This site on a bacterial BFN domain-containing protein poses a mixed chemical problem. An exposed strand edge offers backbone hydrogen bonds, while the surrounding surface sets greasy side chains among polar and charged ones. A 67-residue minibinder, built from two helices and a short strand, had to accommodate all of them.

Target sequence: MKNLIEVAVDSIRIHMPTAQHLVILKEKEADRYLPIWIGSFEAQAIATKISGNPLGRPLTHDLMATAFGDLGVSVKRIVVTRLADQVFYARLYVKQNGRDLDFDARPSDAIALAVRMECPIFVATEVMDAAGIIPEADESTDDKDKTESPIDDERLAVFRDFVNSLDLPELPDEPKAKDEPGGRPGRG

Starting binder: MTPEERARHYRAGLDLVREWLEALGSELFQVVAGGGSPAEDRRLRRALAEGFLARLERALAEALRRQ

Co-folded model of the target and the binder:
């Protein structure tokens, strides 16, 4: 077995300058977090489940959970297994009729399913070591809520424009598959 | 634009981001769902902003080496 770290979903957050969403995973035994950029639909799927505020109609991940249950598929765990070229990879481990199966999945989809199935979520140690963050202790917290900012409004506007010009698209969707003449049907 | 010109633009932008993070970093990563206390949230927002900046700095360094 790989060295794995059990985590839980801490929060869904939005990066205000780009309107991009993050899922934050928290290590259960430490004050260490793994942020993963995700699409807006998957963020909504996770957010509605962890908030307990359903939207009235089943989302795609609700349907998937129902289908697994009706087909006798037990989801045992998901694992964020690898980080390569700024892309996180996950696998979904299931059992059906006593057989162990596993599927490649986007972390966003795997996490959305895991919160519905209430199965454990793991992160490979190497992924957490590479991309995990440890917040500093709150000894330098300022008490100046709503106090004047050292950065004026003009500098904030320049900063916002610069961040919006980065390779992080403003749209909350995942990049769509391109019309490539490669002709190979497969994961992009 | 040359890789050097692109690197200069990124560095200038990173300097602004760093100044912004030191002053107002807590405004970047708003909670949509979940989260802890306000103090824990502020600590995490600052750490997220610093991690984001570190990613950009590493990408810049790699781009300069590939020239």

All structures and binding effects here were computed rather than measured, and they may be mistaken. Each variant was made from the parent sequence, meaning the best design so far, and only improvements were carried forward.

## H9V

Carrying H9V, the binder was predicted to hold about as well as the parent sequence. The histidine, on the first helix, had only grazed target F162, and valine made no lasting contact, so there was apparently little to lose.

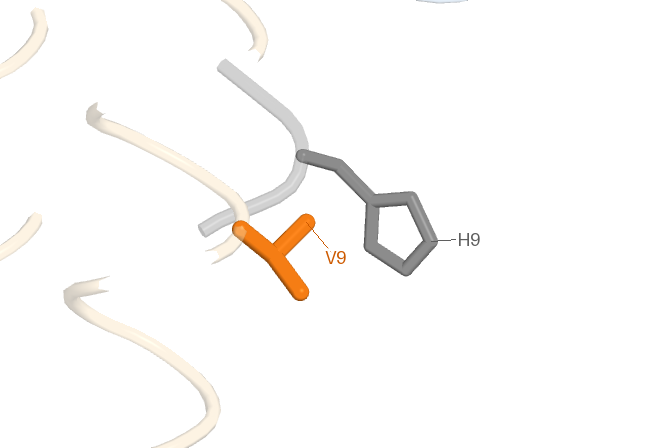
H9V, with the old binder overlaid on the new pose, the old side chain gray and the new one orange; target residues, blue in other close-ups, are too distant to appear. Dashes in these pictures mark polar contacts in a single prediction; only those that persist from model to model count as bonds in the text.

## L44I

According to the structural model, L44I left binding unaffected. Both isomers rested against target R13 and Y33 from the second helix, suggesting that this spot tolerated either branching pattern.

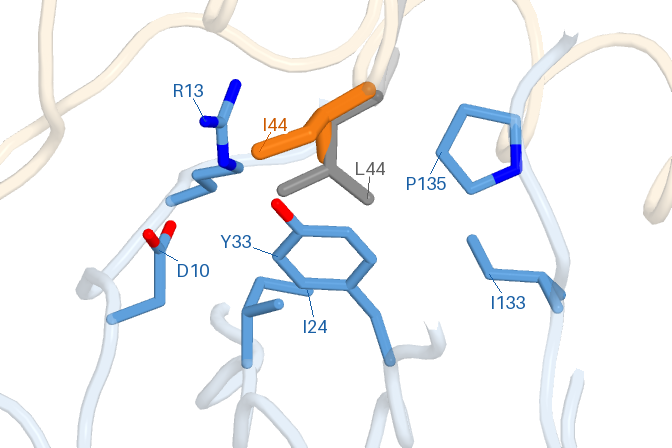
L44I with target R13, Y33, I133 and P135.

## A33H

With A33H, the predicted interaction was undermined. This strand position kept its backbone hydrogen bond to target I12 and its packing against A47 and I50, and histidine also reached S51. The extra contact did not pay, perhaps because a bulky, polar ring fitted poorly where a methyl group had sat.

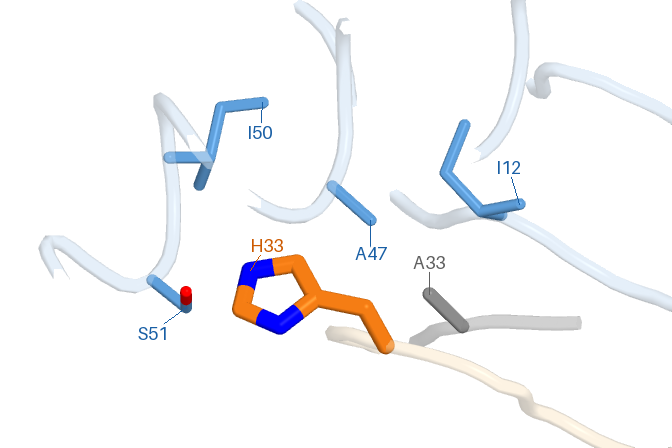
A33H with target I12, A47, I50 and S51.

## V17Y

After V17Y, the binder showed a large gain in computed affinity. Valine, on the first helix, had touched target F159 and F162. Tyrosine kept F159, reached H15 and P17, and hydrogen-bonded to H15, while binder L14 took up F162. A long aromatic side chain with a polar tip plausibly suited this meeting of greasy and polar surfaces. This variant became the parent sequence.

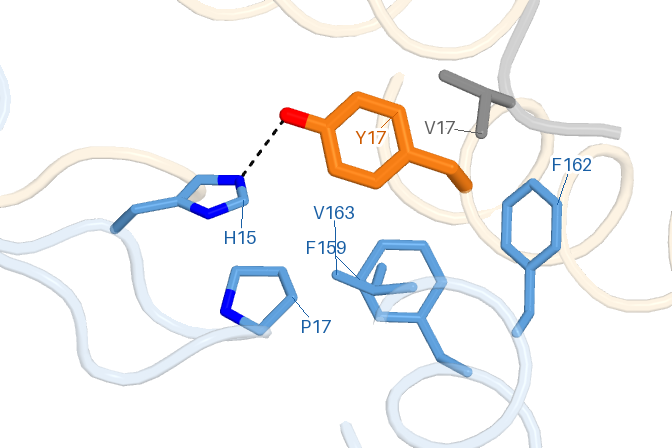
V17Y with target H15, P17, F159 and F162.

## G51N, R58S and L60V

Carrying G51N, R58S and L60V on its second helix, the design was predicted to be a stronger binder. N51 met target I133, where glycine had made no lasting contact. V60 settled against target F162 and L166, whereas leucine had only brushed L166. Position 58 stayed off the interface, and binder R55 gained a hydrogen bond to target Q86. The added packing may have helped, but no substitution could be credited alone. All three were carried forward.

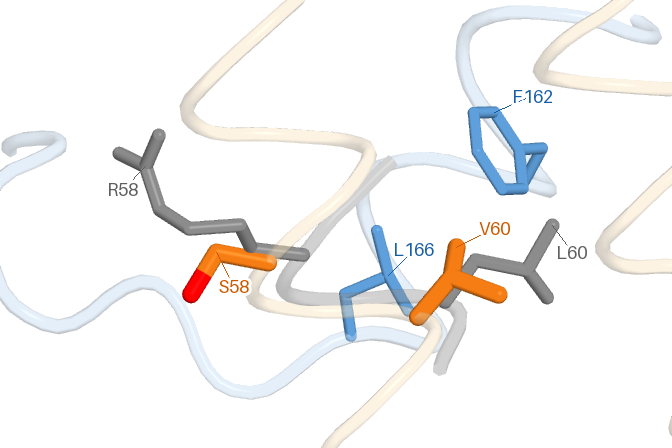
L60V and R58S with target F162 and L166.

## L16I

In the model, L16I made no real difference to binding. Isoleucine preserved the first helix's contacts with target R155 and F159 and added V158, without evident benefit.

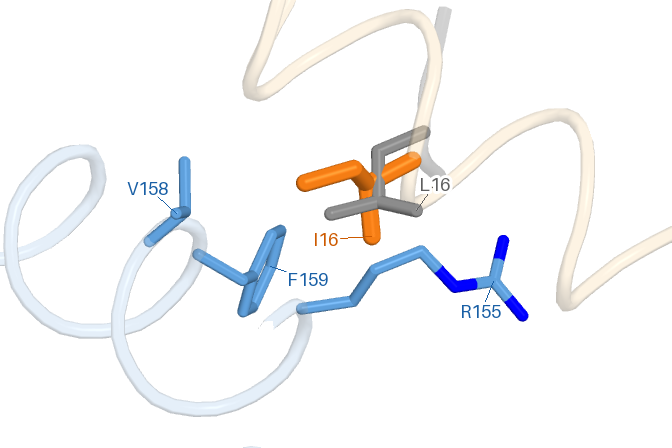
L16I with target R155, V158 and F159.

## L28A, A59G and A63V

Due to L28A, A59G and A63V together, the modelled interaction was weakened. In the binder's loop, A28 kept the backbone hydrogen bond to target M16 but lost leucine's packing against P17. On the second helix, G59 nearly let go of target L166 while V63 gained a hold on it. Lost hydrophobic contact or glycine's tendency to loosen helices could explain the decline, though the effects were not separated.

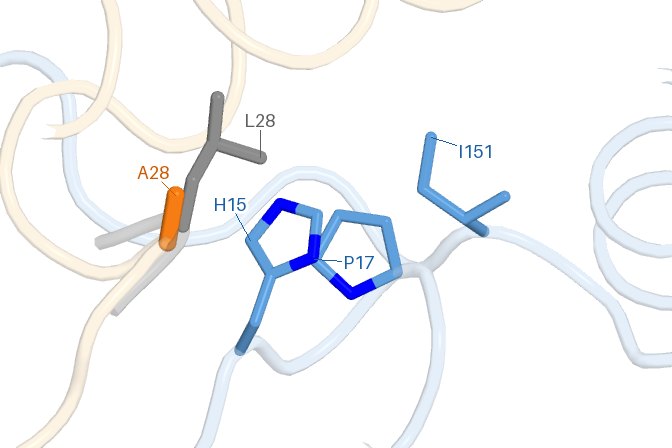
L28A with target H15, P17 and I151.

## F29R

After F29R, predicted affinity fell far below that of the parent sequence. Phenylalanine had extended from the binder's strand onto target H15, L22 and W37. Arginine left that patch for M16, and the strand pairing slipped: R29 replaced binder Q30 as the backbone partner of target I14, and binder E27 replaced L28 opposite target M16. The cost of burying a charge in a largely nonpolar patch may have driven the shift.

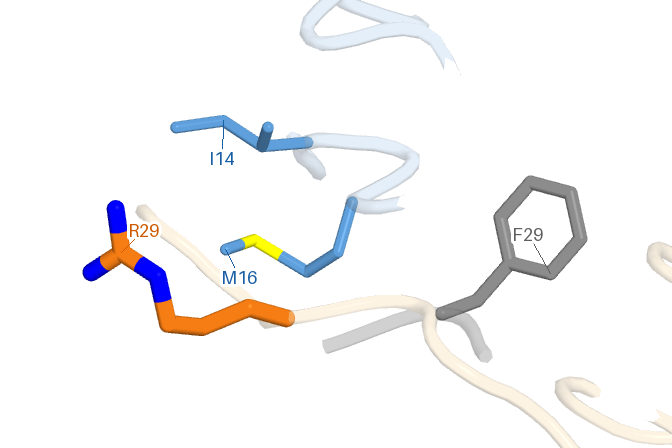
F29R with target I14 and M16, the old binder overlaid on the new pose.

## H9F

Carrying H9F, the binder was expected to be no different in strength from the parent sequence. Histidine by now leaned on target F162, and phenylalanine did the same while adding D161. As with valine earlier, the identity of this side chain seemed to matter little.

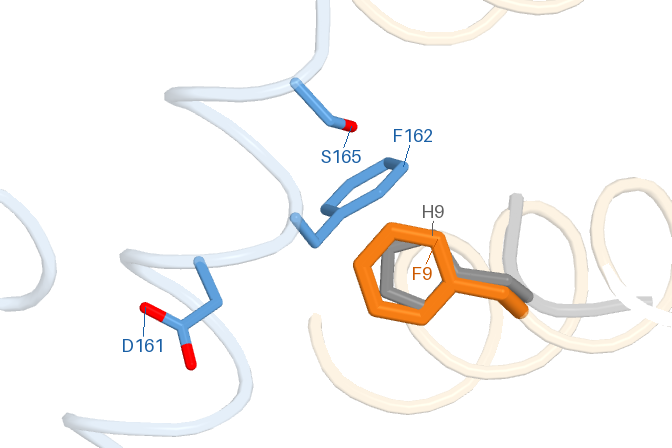
H9F with target D161, F162 and S165.

## R45N

According to the structural model, R45N increased binding. Arginine on the second helix had placed a positive charge near target R13, whereas neutral asparagine formed a hydrogen bond with it. Binder V31 and D41 also gained contacts with R13. Exchanging repulsion for a polar partnership was the likely benefit, and this variant became the parent sequence.

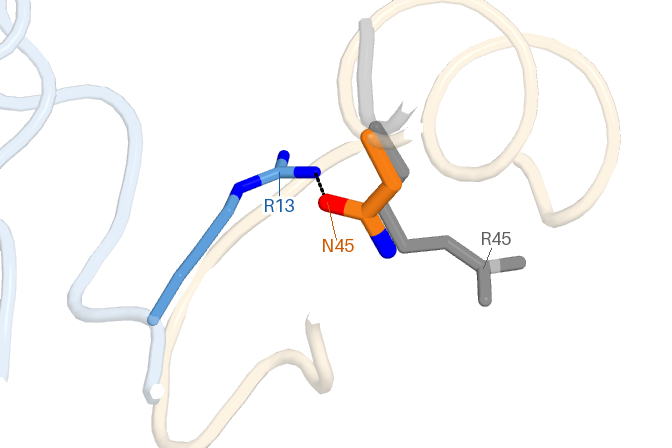
R45N with target R13.

## Y10M

With Y10M, the predicted interaction was undisturbed. Methionine lay against target F162 and L166 just as tyrosine had, suggesting that this first-helix position could do without a ring.

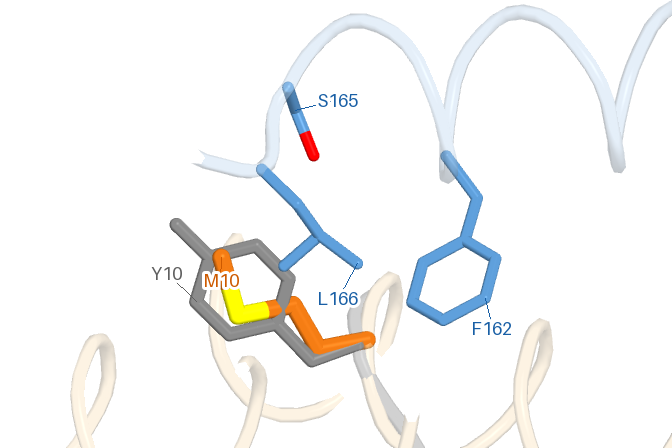
Y10M with target F162, S165 and L166.

## F29S

After F29S, computed affinity was on a par with the parent sequence. Serine gave up the packing against target H15, L22 and W37 and only skimmed I14 and H15. The contacts do not explain why that cost so little. The result did suggest that F29R had suffered from the arrival of arginine more than from the removal of the ring.

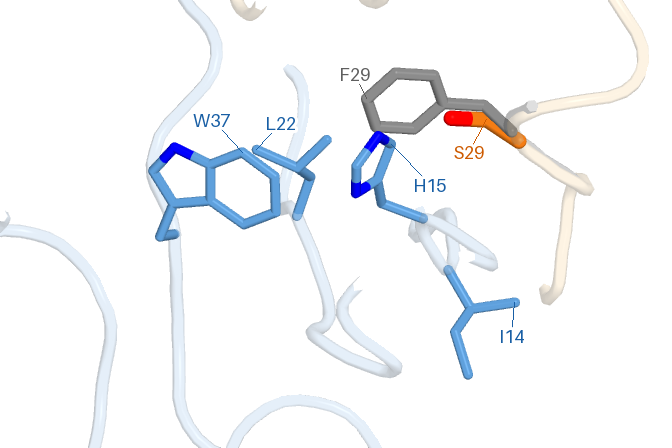
F29S with target I14, H15, L22 and W37.

## G13L, A23R and L28R

Carrying G13L, A23R and L28R, the design was predicted to be a far weaker binder. On the first helix, L13 pressed against target F162, which glycine had hardly reached, and position 23 remained at the fringe near target S149. In the loop, R28 kept the contacts with target M16 and P17 and added I151. Meanwhile binder H9, L16 and R55 lost their respective contacts with target F162, F159 and Q86, the last a hydrogen bond. Crowding or added positive charge might have been responsible, but no single cause was isolated.

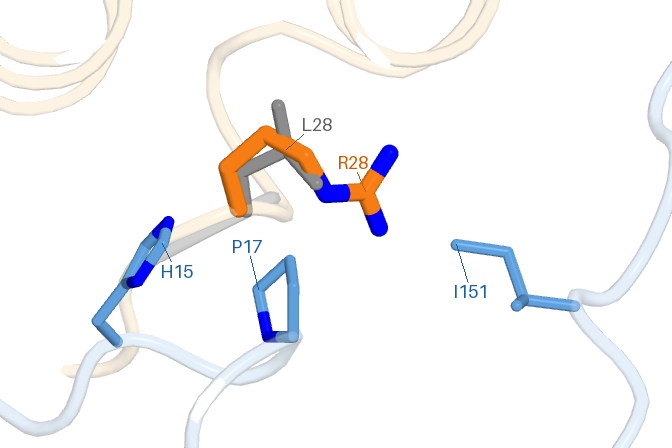
L28R with target H15, P17 and I151.

## Y10F

The model indicated that Y10F left binding about the same. Phenylalanine retained the packing against target F162 and L166, so the hydroxyl appeared dispensable. Binder R55 lost its hydrogen bonds to target Q86 and D167 with no clear penalty.

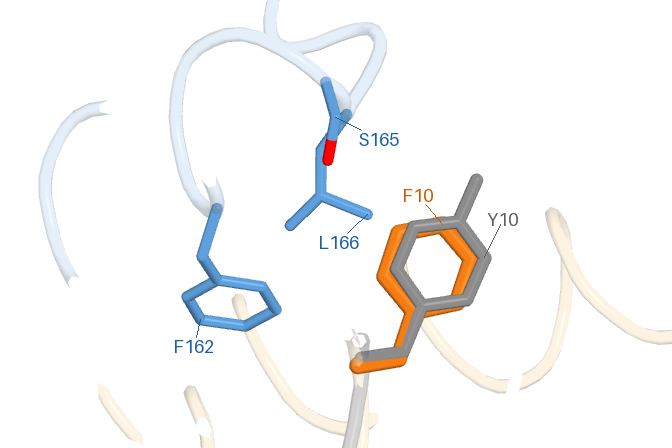
Y10F with target F162, S165 and L166.

## L56A, V60L and A63S

Due to L56A, V60L and A63S, the computed interaction was undermined. All three thinned the second helix's contacts. A56 lost target F159 and F162 and merely grazed L166, L60 held L166 but not F162, and S63 lost alanine's faint touch on L166. Poorer coverage of this hydrophobic face was the probable cause, although each substitution's share was unknown.

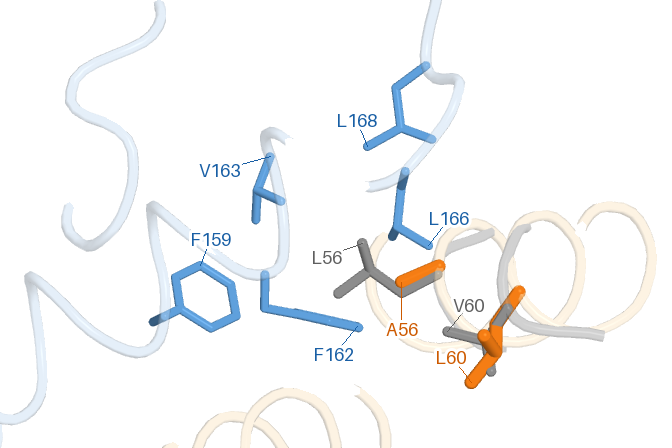
L56A and V60L with target F159, F162 and L166.

## L16G

After L16G, the binder was expected to match the parent sequence in affinity. Glycine lost target F159 and scarcely reached R155, while binder E27 gained a salt bridge to target K146. That bridge may have compensated, or position 16 may simply have contributed little, which would also fit L16I.

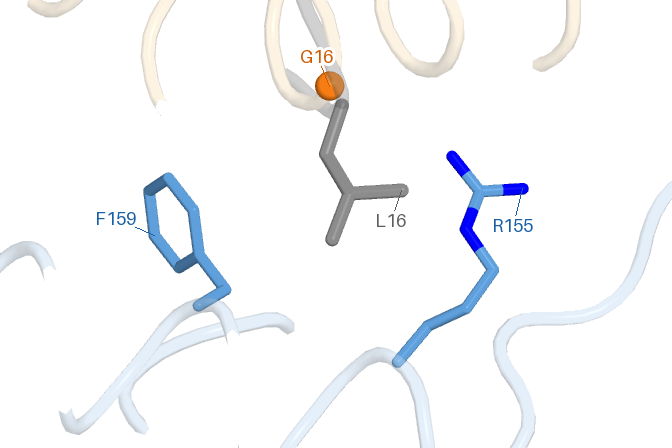
L16G with target R155 and F159.

## The best design and its lessons

The best design combined V17Y, R45N, G51N, R58S and L60V, and its predicted binding ranked far above that of the start.

Final binder: MTPEERARHYRAGLDLYREWLEALGSELFQVVAGGGSPAEDRRLNRALAENFLARLESAVAEALRRQ

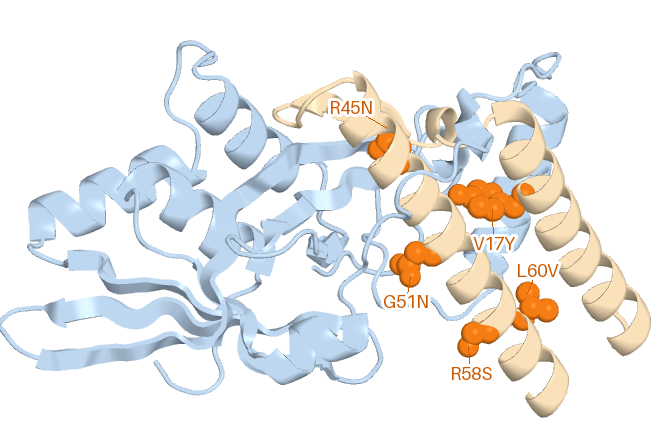
The whole final complex, with the target pale blue, the binder pale orange and side chains that differ from the start shown as orange spheres.

The predictions favor a binder that pairs its backbone with the target's strand edge through positions 28, 30, 32, 33 and 35, then covers the neighboring greasy surfaces. Binder Y10, L14, W20, L56 and V60 together covered target F159, F162 and L166, while binder L44 and L48 sat against the patch around target I133. The clearest individual preferences were tyrosine at 17, spanning target F159 and H15, and a neutral hydrogen-bonding partner such as asparagine at 45, facing target R13.

Binder positions 9 and 16 were permissive, 10 and 44 accepted other hydrophobic side chains, and 29 took either phenylalanine or serine. The predictions argue against arginine at 29 or 45 and prefer small alanine to histidine at 33. On the less direct evidence of combined substitutions, they also favor keeping the nonpolar packing at 28, 56, 59 and 60, and avoiding bulk at 13 together with arginines at 23 and 28.